# Editing a nanobody against liver basic fatty acid binding protein 10b

The target is fatty acid binding protein 10b, liver basic, from Petromyzontidae.

Target sequence: MAFNGKWKLISTDNYDEFMKICKFPDDVIAKGRDAVTETTIEQTGDKFVVKAVTNGKEVVNSFTLGQETSLTGTLGTSAKCIAVLEGGKLIYKVDKLTHTQEVKGDELIENVTAGNVTMIRKHKRVA

Starting nanobody: EVQLVESGGGLVQAGGSLRLSCVASGISLDGNYLAWYRQPPGNERDWVATITALGTDYADSVKGRFTVSRDNAKNTLYLQMNSLEPEDTATYYCWDFLRLIWGQGTLVTVSS

The structures and the rankings of stronger and weaker designs described here are all computed predictions; none of them was measured in a laboratory.

## 1. Leu54Ile and Phe97Gln

What happens when Leu54, in the second binding loop (CDR2), becomes Ile while Phe97, in the third (CDR3), becomes Gln? Residues are numbered sequentially along each chain. The double mutant underperforms the starting design in silico, so the start remains the running best. Neither design has a predicted placement on the target firm enough to read contacts from. Phe97Gln trades a large aromatic ring for a polar amide, which may be the costlier change, but the two mutations were not separated.

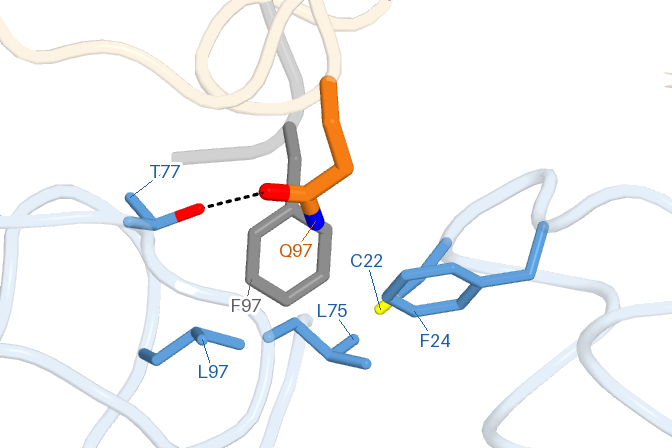
Close-up of Phe97Gln, with the old side chain in gray, the new one in orange and target residues Cys22, Phe24, Leu75, Thr77 and Leu97 in blue. In every panel, a dashed line is a polar contact in that particular model; the discussion ignores those that don't recur across predictions.

## 2. Thr52Val

Would CDR2 gain from a Val in place of Thr52? The two side chains are close in size, but Val has a methyl group where Thr has a hydroxyl. Predicted affinity stays about level, and the starting design is kept. With no dependable placement before or after the mutation, the contacts cannot say whether the hydroxyl matters.

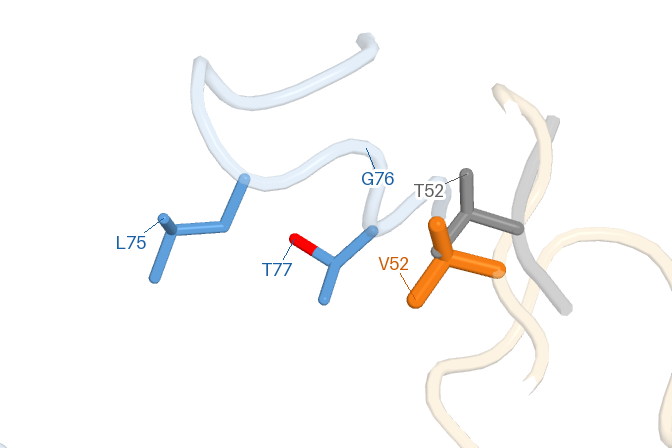
Close-up of Thr52Val near target residues Leu75, Gly76 and Thr77.

## 3. Leu98Met

Can a more flexible nonpolar side chain do better at position 98 in CDR3? Leu98Met gives a mutant expected to bind about as well as the starting design, which stays the running best. Both side chains are nonpolar and similar in bulk, which may be why so little changes. Again, no contacts can be read with confidence in either design.

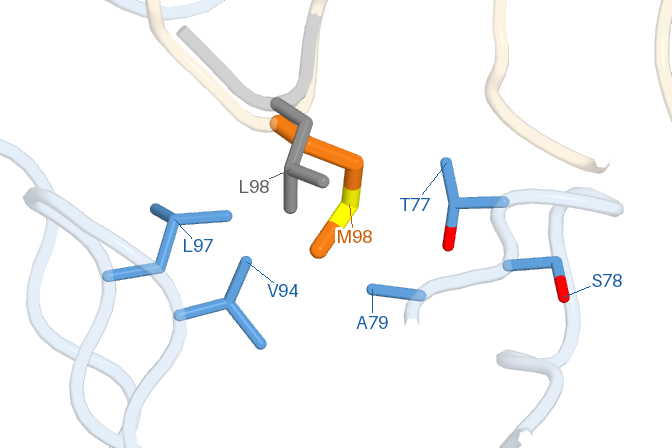
Close-up of Leu98Met beside target residues Thr77, Ser78, Ala79, Val94 and Leu97.

## 4. Leu100Gln

Does position 100, near the end of CDR3, accept a polar side chain? Leu100Gln swaps a greasy residue for an amide, and the mutant is neither a better nor a poorer predicted binder to any meaningful degree. The start is retained. Since the binder still has no settled position on the target, this says little about what position 100 would prefer in a well-defined interface.

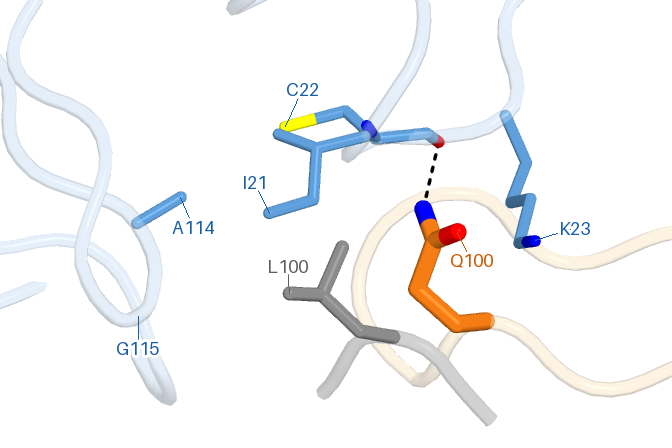
Close-up of Leu100Gln with target residues Ile21, Cys22, Lys23, Ala114 and Gly115.

## 5. Leu54Phe and Arg99His

What if CDR2 receives an aromatic ring through Leu54Phe while Arg99 in CDR3 becomes His? This mutant outperforms the starting design in silico by a large margin and becomes the running best, so both mutations are carried forward. A clear interface now appears. Phe54 lies against the target's Lys57, Val59, Thr72, Thr74, Leu75 and Gly76, while His99 sits against Asp95. The bigger aromatic side chain probably covers this broad patch better than Leu could, although the pair alone cannot show how much each mutation contributes.

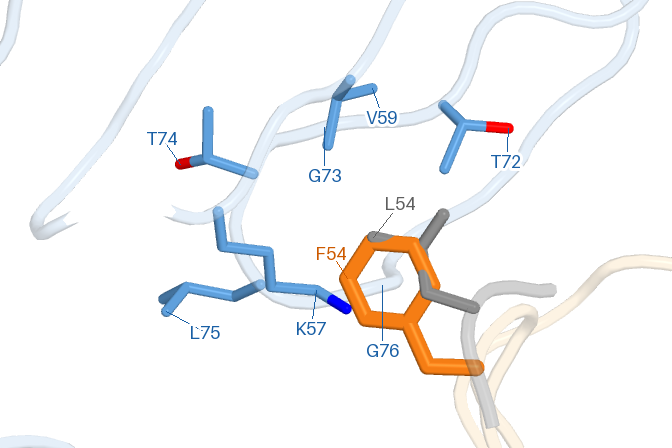
Close-up of Leu54Phe among target residues Lys57, Val59, Thr72, Gly73, Thr74, Leu75 and Gly76.

## 6. Ala53Asn

Next to Phe54 sits Ala53, whose backbone hydrogen-bonds with the backbone of the target's Gly76. Could a polar side chain here add something? Ala53Asn is a poorer predicted binder than the running best, which stands. The backbone bond to Gly76 survives and the Asn side chain gains a hydrogen bond to the target's Ser78. Yet the packing of residue 53 against Gly76 is gone, Phe54 no longer touches Thr72, and Leu98 loses Val94, while Leu100 picks up Leu97. The larger side chain may disturb its neighbors by more than its new bond repays.

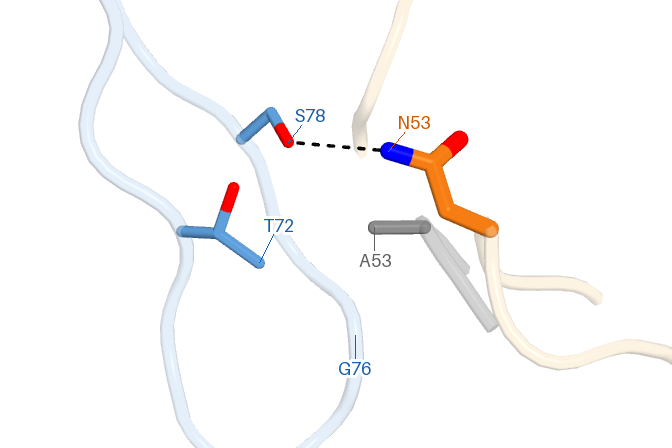
Close-up of Ala53Asn with target residues Thr72, Gly76 and Ser78.

## 7. Phe54His

Is any aromatic ring good enough at position 54? Phe54His keeps a ring but makes it smaller and more polar. Predicted affinity falls sharply, and Phe54 is kept. In the running best, Phe54 reaches six target residues, from Lys57 and Val59 across to Gly76; in the mutant, no reliable contacts remain. A likely reason is that His is too polar to replace the nonpolar surface of Phe. Because this mutation was made alone, the drop belongs to position 54.

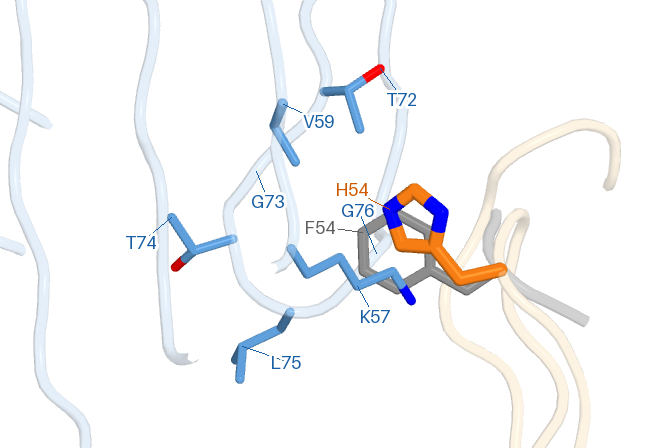
Close-up of Phe54His with target residues Lys57, Val59, Thr72, Gly73, Thr74, Leu75 and Gly76.

## 8. Tyr33Phe and Thr50Ile

Can the interface do without the hydroxyl of Tyr33, in the first binding loop (CDR1), if Thr50 in CDR2 also becomes the greasier Ile? The double mutant is expected to be a weaker binder, and the running best is unchanged. The contacts do not explain why. Phe33 still rests on the target's Phe24 and Thr77, just as Tyr33 did, and residue 50 makes only a marginal contact with Pro25 in both versions. Nor can the loss be assigned to one mutation.

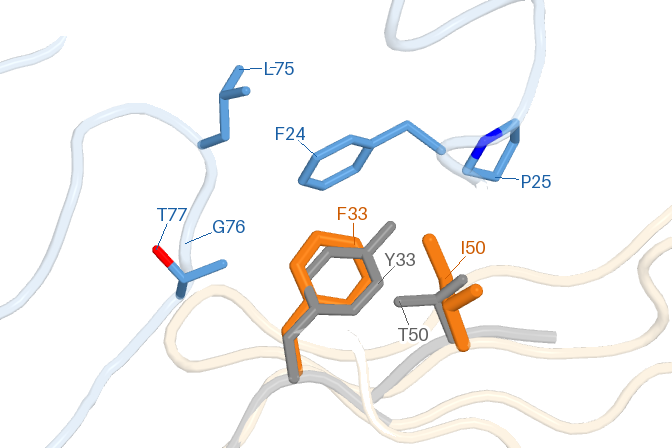
Close-up of Tyr33Phe and Thr50Ile with target residues Phe24, Pro25, Leu75, Gly76 and Thr77.

## 9. Asn32Gln and Leu100Gly

How does the running best respond when Asn32 in CDR1 is lengthened to Gln and Leu100 in CDR3 is cut back to Gly? It underperforms badly in silico, and neither mutation is kept. Beforehand, Asn32 only grazes the target's Ser78, whereas Leu100 packs against Cys22, Lys96 and Ala114. Afterward, the predicted interface is no longer well defined. Gly has no side chain to fill the space Leu occupied, which is the more plausible source of trouble, but the two mutations were tested only as a pair.

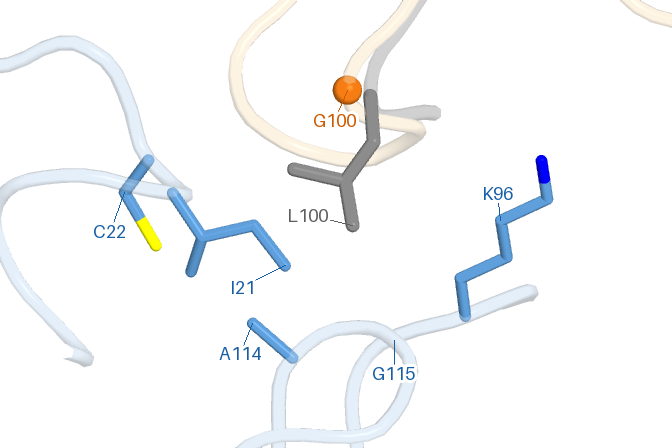
Close-up of Leu100Gly, laid onto the earlier design's pose, with target residues Ile21, Cys22, Lys96, Ala114 and Gly115.

## 10. Thr52Ser and Trp95Gln

Trp95 opens CDR3, where its side chain hydrogen-bonds to the backbone of the target's Cys22 and packs against Cys22 and Lys23. Thr52, in CDR2, leans on Gly76. Can they be replaced by Gln and Ser? The mutant with Thr52Ser and Trp95Gln is a far poorer predicted binder, so the running best holds. None of those contacts can be placed confidently any more. Gln could still form hydrogen bonds but lacks the broad aromatic surface of Trp, which may account for much of the loss; the smaller Thr52Ser change cannot be ruled out as a contributor.

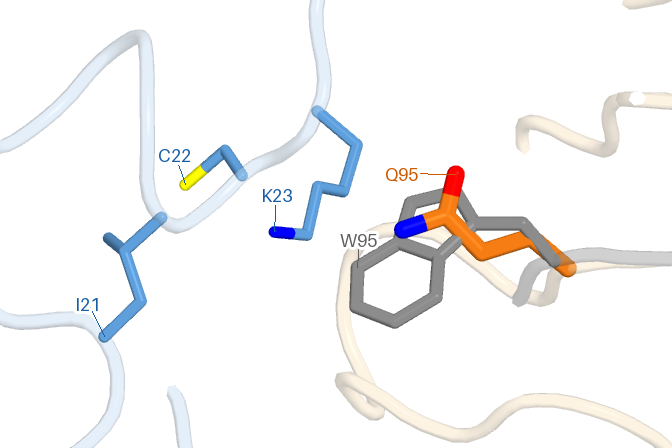
Close-up of Trp95Gln, laid onto the earlier design's pose, with target residues Ile21, Cys22 and Lys23.

## 11. Leu98Phe

Is there room for a larger side chain at position 98, where Leu rests on the target's Ala79 and Val94? Leu98Phe outperforms the running best in silico and takes its place. Phe98 keeps both of those contacts and adds Thr77, Ser78 and Leu97, while its backbone forms a hydrogen bond with the backbone of Lys96. Nearby, His99 now hydrogen-bonds to Asp95 and Leu100 reaches Leu97. The greater size of the Phe ring probably helps it cover more of this strand surface.

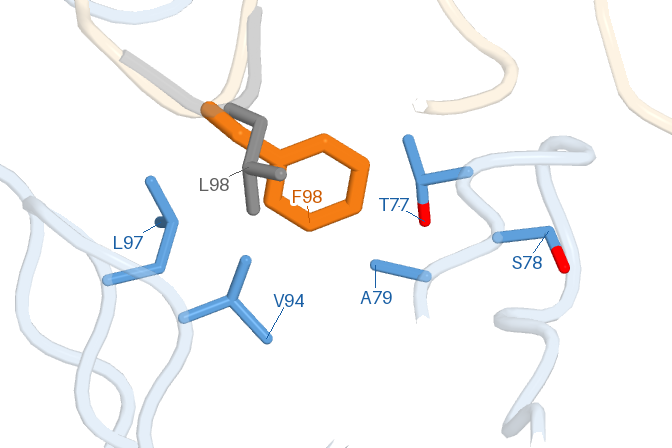
Close-up of Leu98Phe with target residues Thr77, Ser78, Ala79, Val94 and Leu97.

## 12. Phe97His and Leu100Ile

What do two subtler swaps in CDR3 do, Phe97 to His and Leu100 to its isomer Ile? Predicted affinity falls by a large amount, and the running best is untouched. Phe97 had been packed against the target's Cys22, Phe24, Thr77 and Leu97, and Leu100 against Lys96, Leu97 and Ala114; neither set can be made out reliably in the mutant. Putting a more polar ring at position 97 is a reasonable suspect, though Leu100Ile changes the side chain's shape and may share the blame.

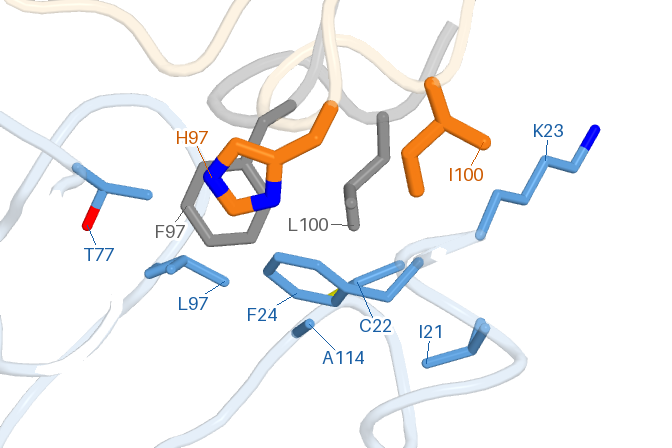
Close-up of Phe97His and Leu100Ile with target residues Ile21, Cys22, Lys23, Phe24, Thr77, Leu97 and Ala114.

## 13. Tyr33Asn and Phe98Asn

Could small polar amides stand in for two aromatic residues at once, Tyr33 in CDR1 and Phe98 in CDR3? With Tyr33Asn and Phe98Asn, the design is expected to be a much weaker binder, and both aromatics stay. Tyr33 had covered the target's Phe24 and Thr77, and Phe98 had spanned Thr77, Ser78, Ala79, Val94 and Leu97. The mutant has no trustworthy interface to compare. Losing so much aromatic surface is the likely cause, but how the damage divides between the two positions is unknown.

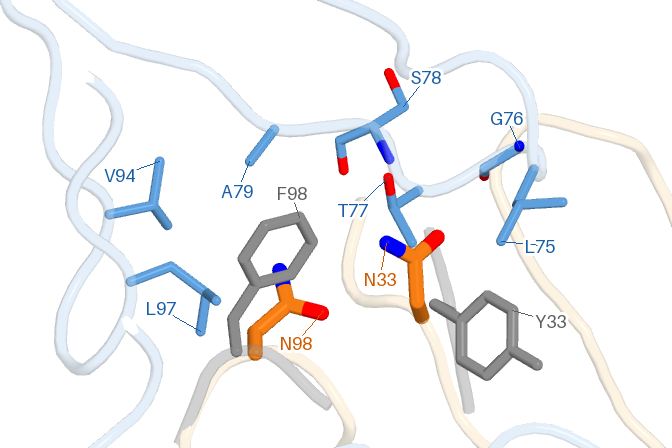
Close-up of Tyr33Asn and Phe98Asn, laid onto the earlier design's pose, with target residues Leu75, Gly76, Thr77, Ser78, Ala79, Val94 and Leu97.

## 14. His99Arg

Which positively charged side chain suits the target's Asp95 better, His or Arg? His99Arg restores the residue the starting design had here, and the mutant is a better predicted binder than the running best, which it replaces. His99 packed against Asp95 and hydrogen-bonded to it; Arg99 still packs there and forms a salt bridge. Arg carries a full positive charge at neutral pH, while His is mostly neutral, so Arg is probably the stronger partner for an acidic residue.

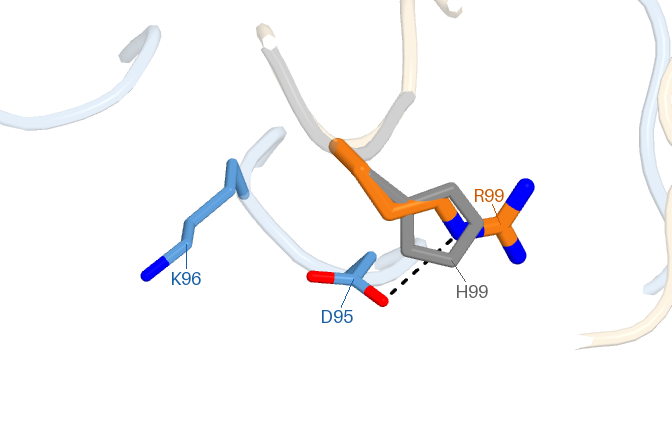
Close-up of His99Arg with target residues Asp95 and Lys96.

## 15. Phe54Met and Phe97Met

Can flexible, nonpolar Met replace the Phe residues at positions 54 and 97? The mutant carrying Phe54Met and Phe97Met trails the running best by a wide margin in silico, so neither mutation is adopted. Met54 keeps only Gly76 of the six target residues Phe54 touched, and Met97 keeps Cys22 and Phe24 but loses Thr77 and Leu97. There are knock-on changes as well: Asn32 gives up its backbone hydrogen bond with Ser78, a bond Gly31 makes instead, and Ala53 no longer packs on Gly76. Met is nonpolar but lacks an aromatic ring, which may explain the reduced coverage.

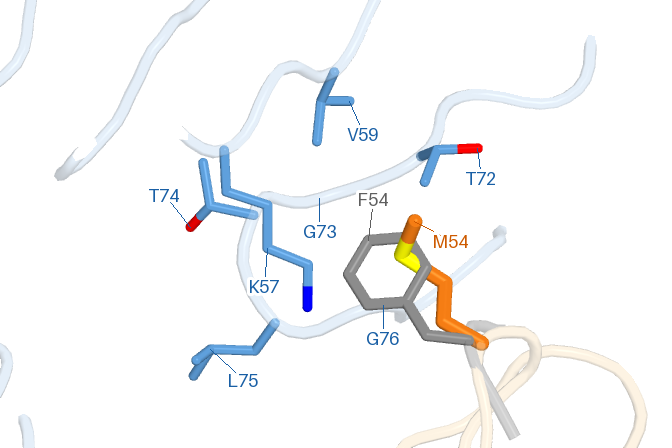
Close-up of Phe54Met with target residues Lys57, Val59, Thr72, Gly73, Thr74, Leu75 and Gly76.

## 16. Asn32Thr

Does CDR1 need Asn at position 32, where its backbone hydrogen-bonds with the backbone of the target's Ser78 and its side chain packs alongside? Asn32Thr leaves predicted affinity essentially where it was, and the running best keeps its Asn. The backbone bond is preserved. Thr gives up the packing on Ser78, but its side chain hydrogen-bonds to the backbone of Gly76 and Ser78. These gains and losses may roughly cancel.

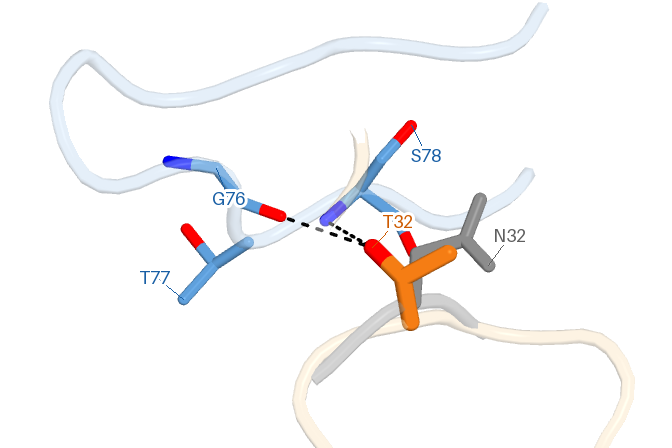
Close-up of Asn32Thr with target residues Gly76, Thr77 and Ser78.

## 17. Leu100Asn

Now that the interface is well defined, will position 100 take a polar side chain? Leu100Asn is a far poorer predicted binder, and the running best keeps Leu100. That Leu packs against the target's Lys96, Leu97 and Ala114, contacts that can no longer be placed with confidence in the mutant. Asn is smaller and polar, so it is probably a poor substitute in a spot held by nonpolar packing. As the only mutation made, it ties the loss to this position.

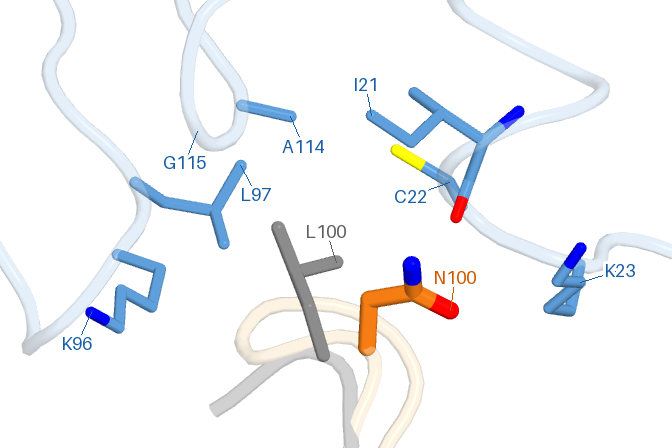
Close-up of Leu100Asn, laid onto the earlier design's pose, with target residues Ile21, Cys22, Lys23, Lys96, Leu97, Ala114 and Gly115.

## The overall best

The strongest predicted binder is the mutant from trial 14. It differs from the starting design only by Leu54Phe and Leu98Phe, since position 99 is back to Arg, and it is predicted to bind far better than the start.

Best design: EVQLVESGGGLVQAGGSLRLSCVASGISLDGNYLAWYRQPPGNERDWVATITAFGTDYADSVKGRFTVSRDNAKNTLYLQMNSLEPEDTATYYCWDFFRLIWGQGTLVTVSS

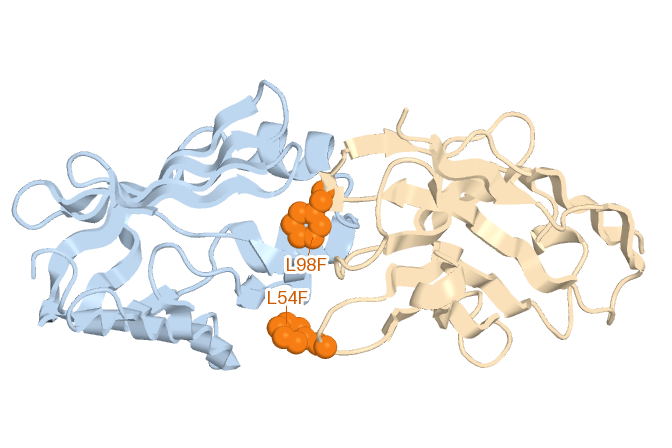
The whole final complex, with the target in pale blue, the binder in pale orange and the side chains that differ from the start as orange spheres.

## What this target wants from a binder

The predictions favor a largely aromatic and nonpolar binding surface with one well-placed positive charge. At position 54, Phe is the clear preference: it covers the patch from Lys57 to Gly76, and His alone is enough to undo the predicted interface. At position 98, Phe improves on Leu by reaching more of the target around Thr77 to Leu97.

Position 100 favors Leu. Gln made no difference before the interface was defined, but Asn was very costly once it was. Position 97 appears to want Phe, since Gln, His and Met all came with losses, though always alongside a second mutation. Trp95 and Tyr33 look valuable too, with the same caution.

Position 99 calls for a positive charge facing Asp95, with Arg preferred over His. Small Ala53 is favored over Asn beside Gly76, while position 32 accepts Asn or Thr equally well.

What to avoid, then, is trading the large nonpolar side chains at the center of the interface for small or polar ones. A new hydrogen bond does not guarantee a gain, as Ala53Asn shows, and a mutation that looks neutral before the binder has a defined placement may deserve a second look afterward.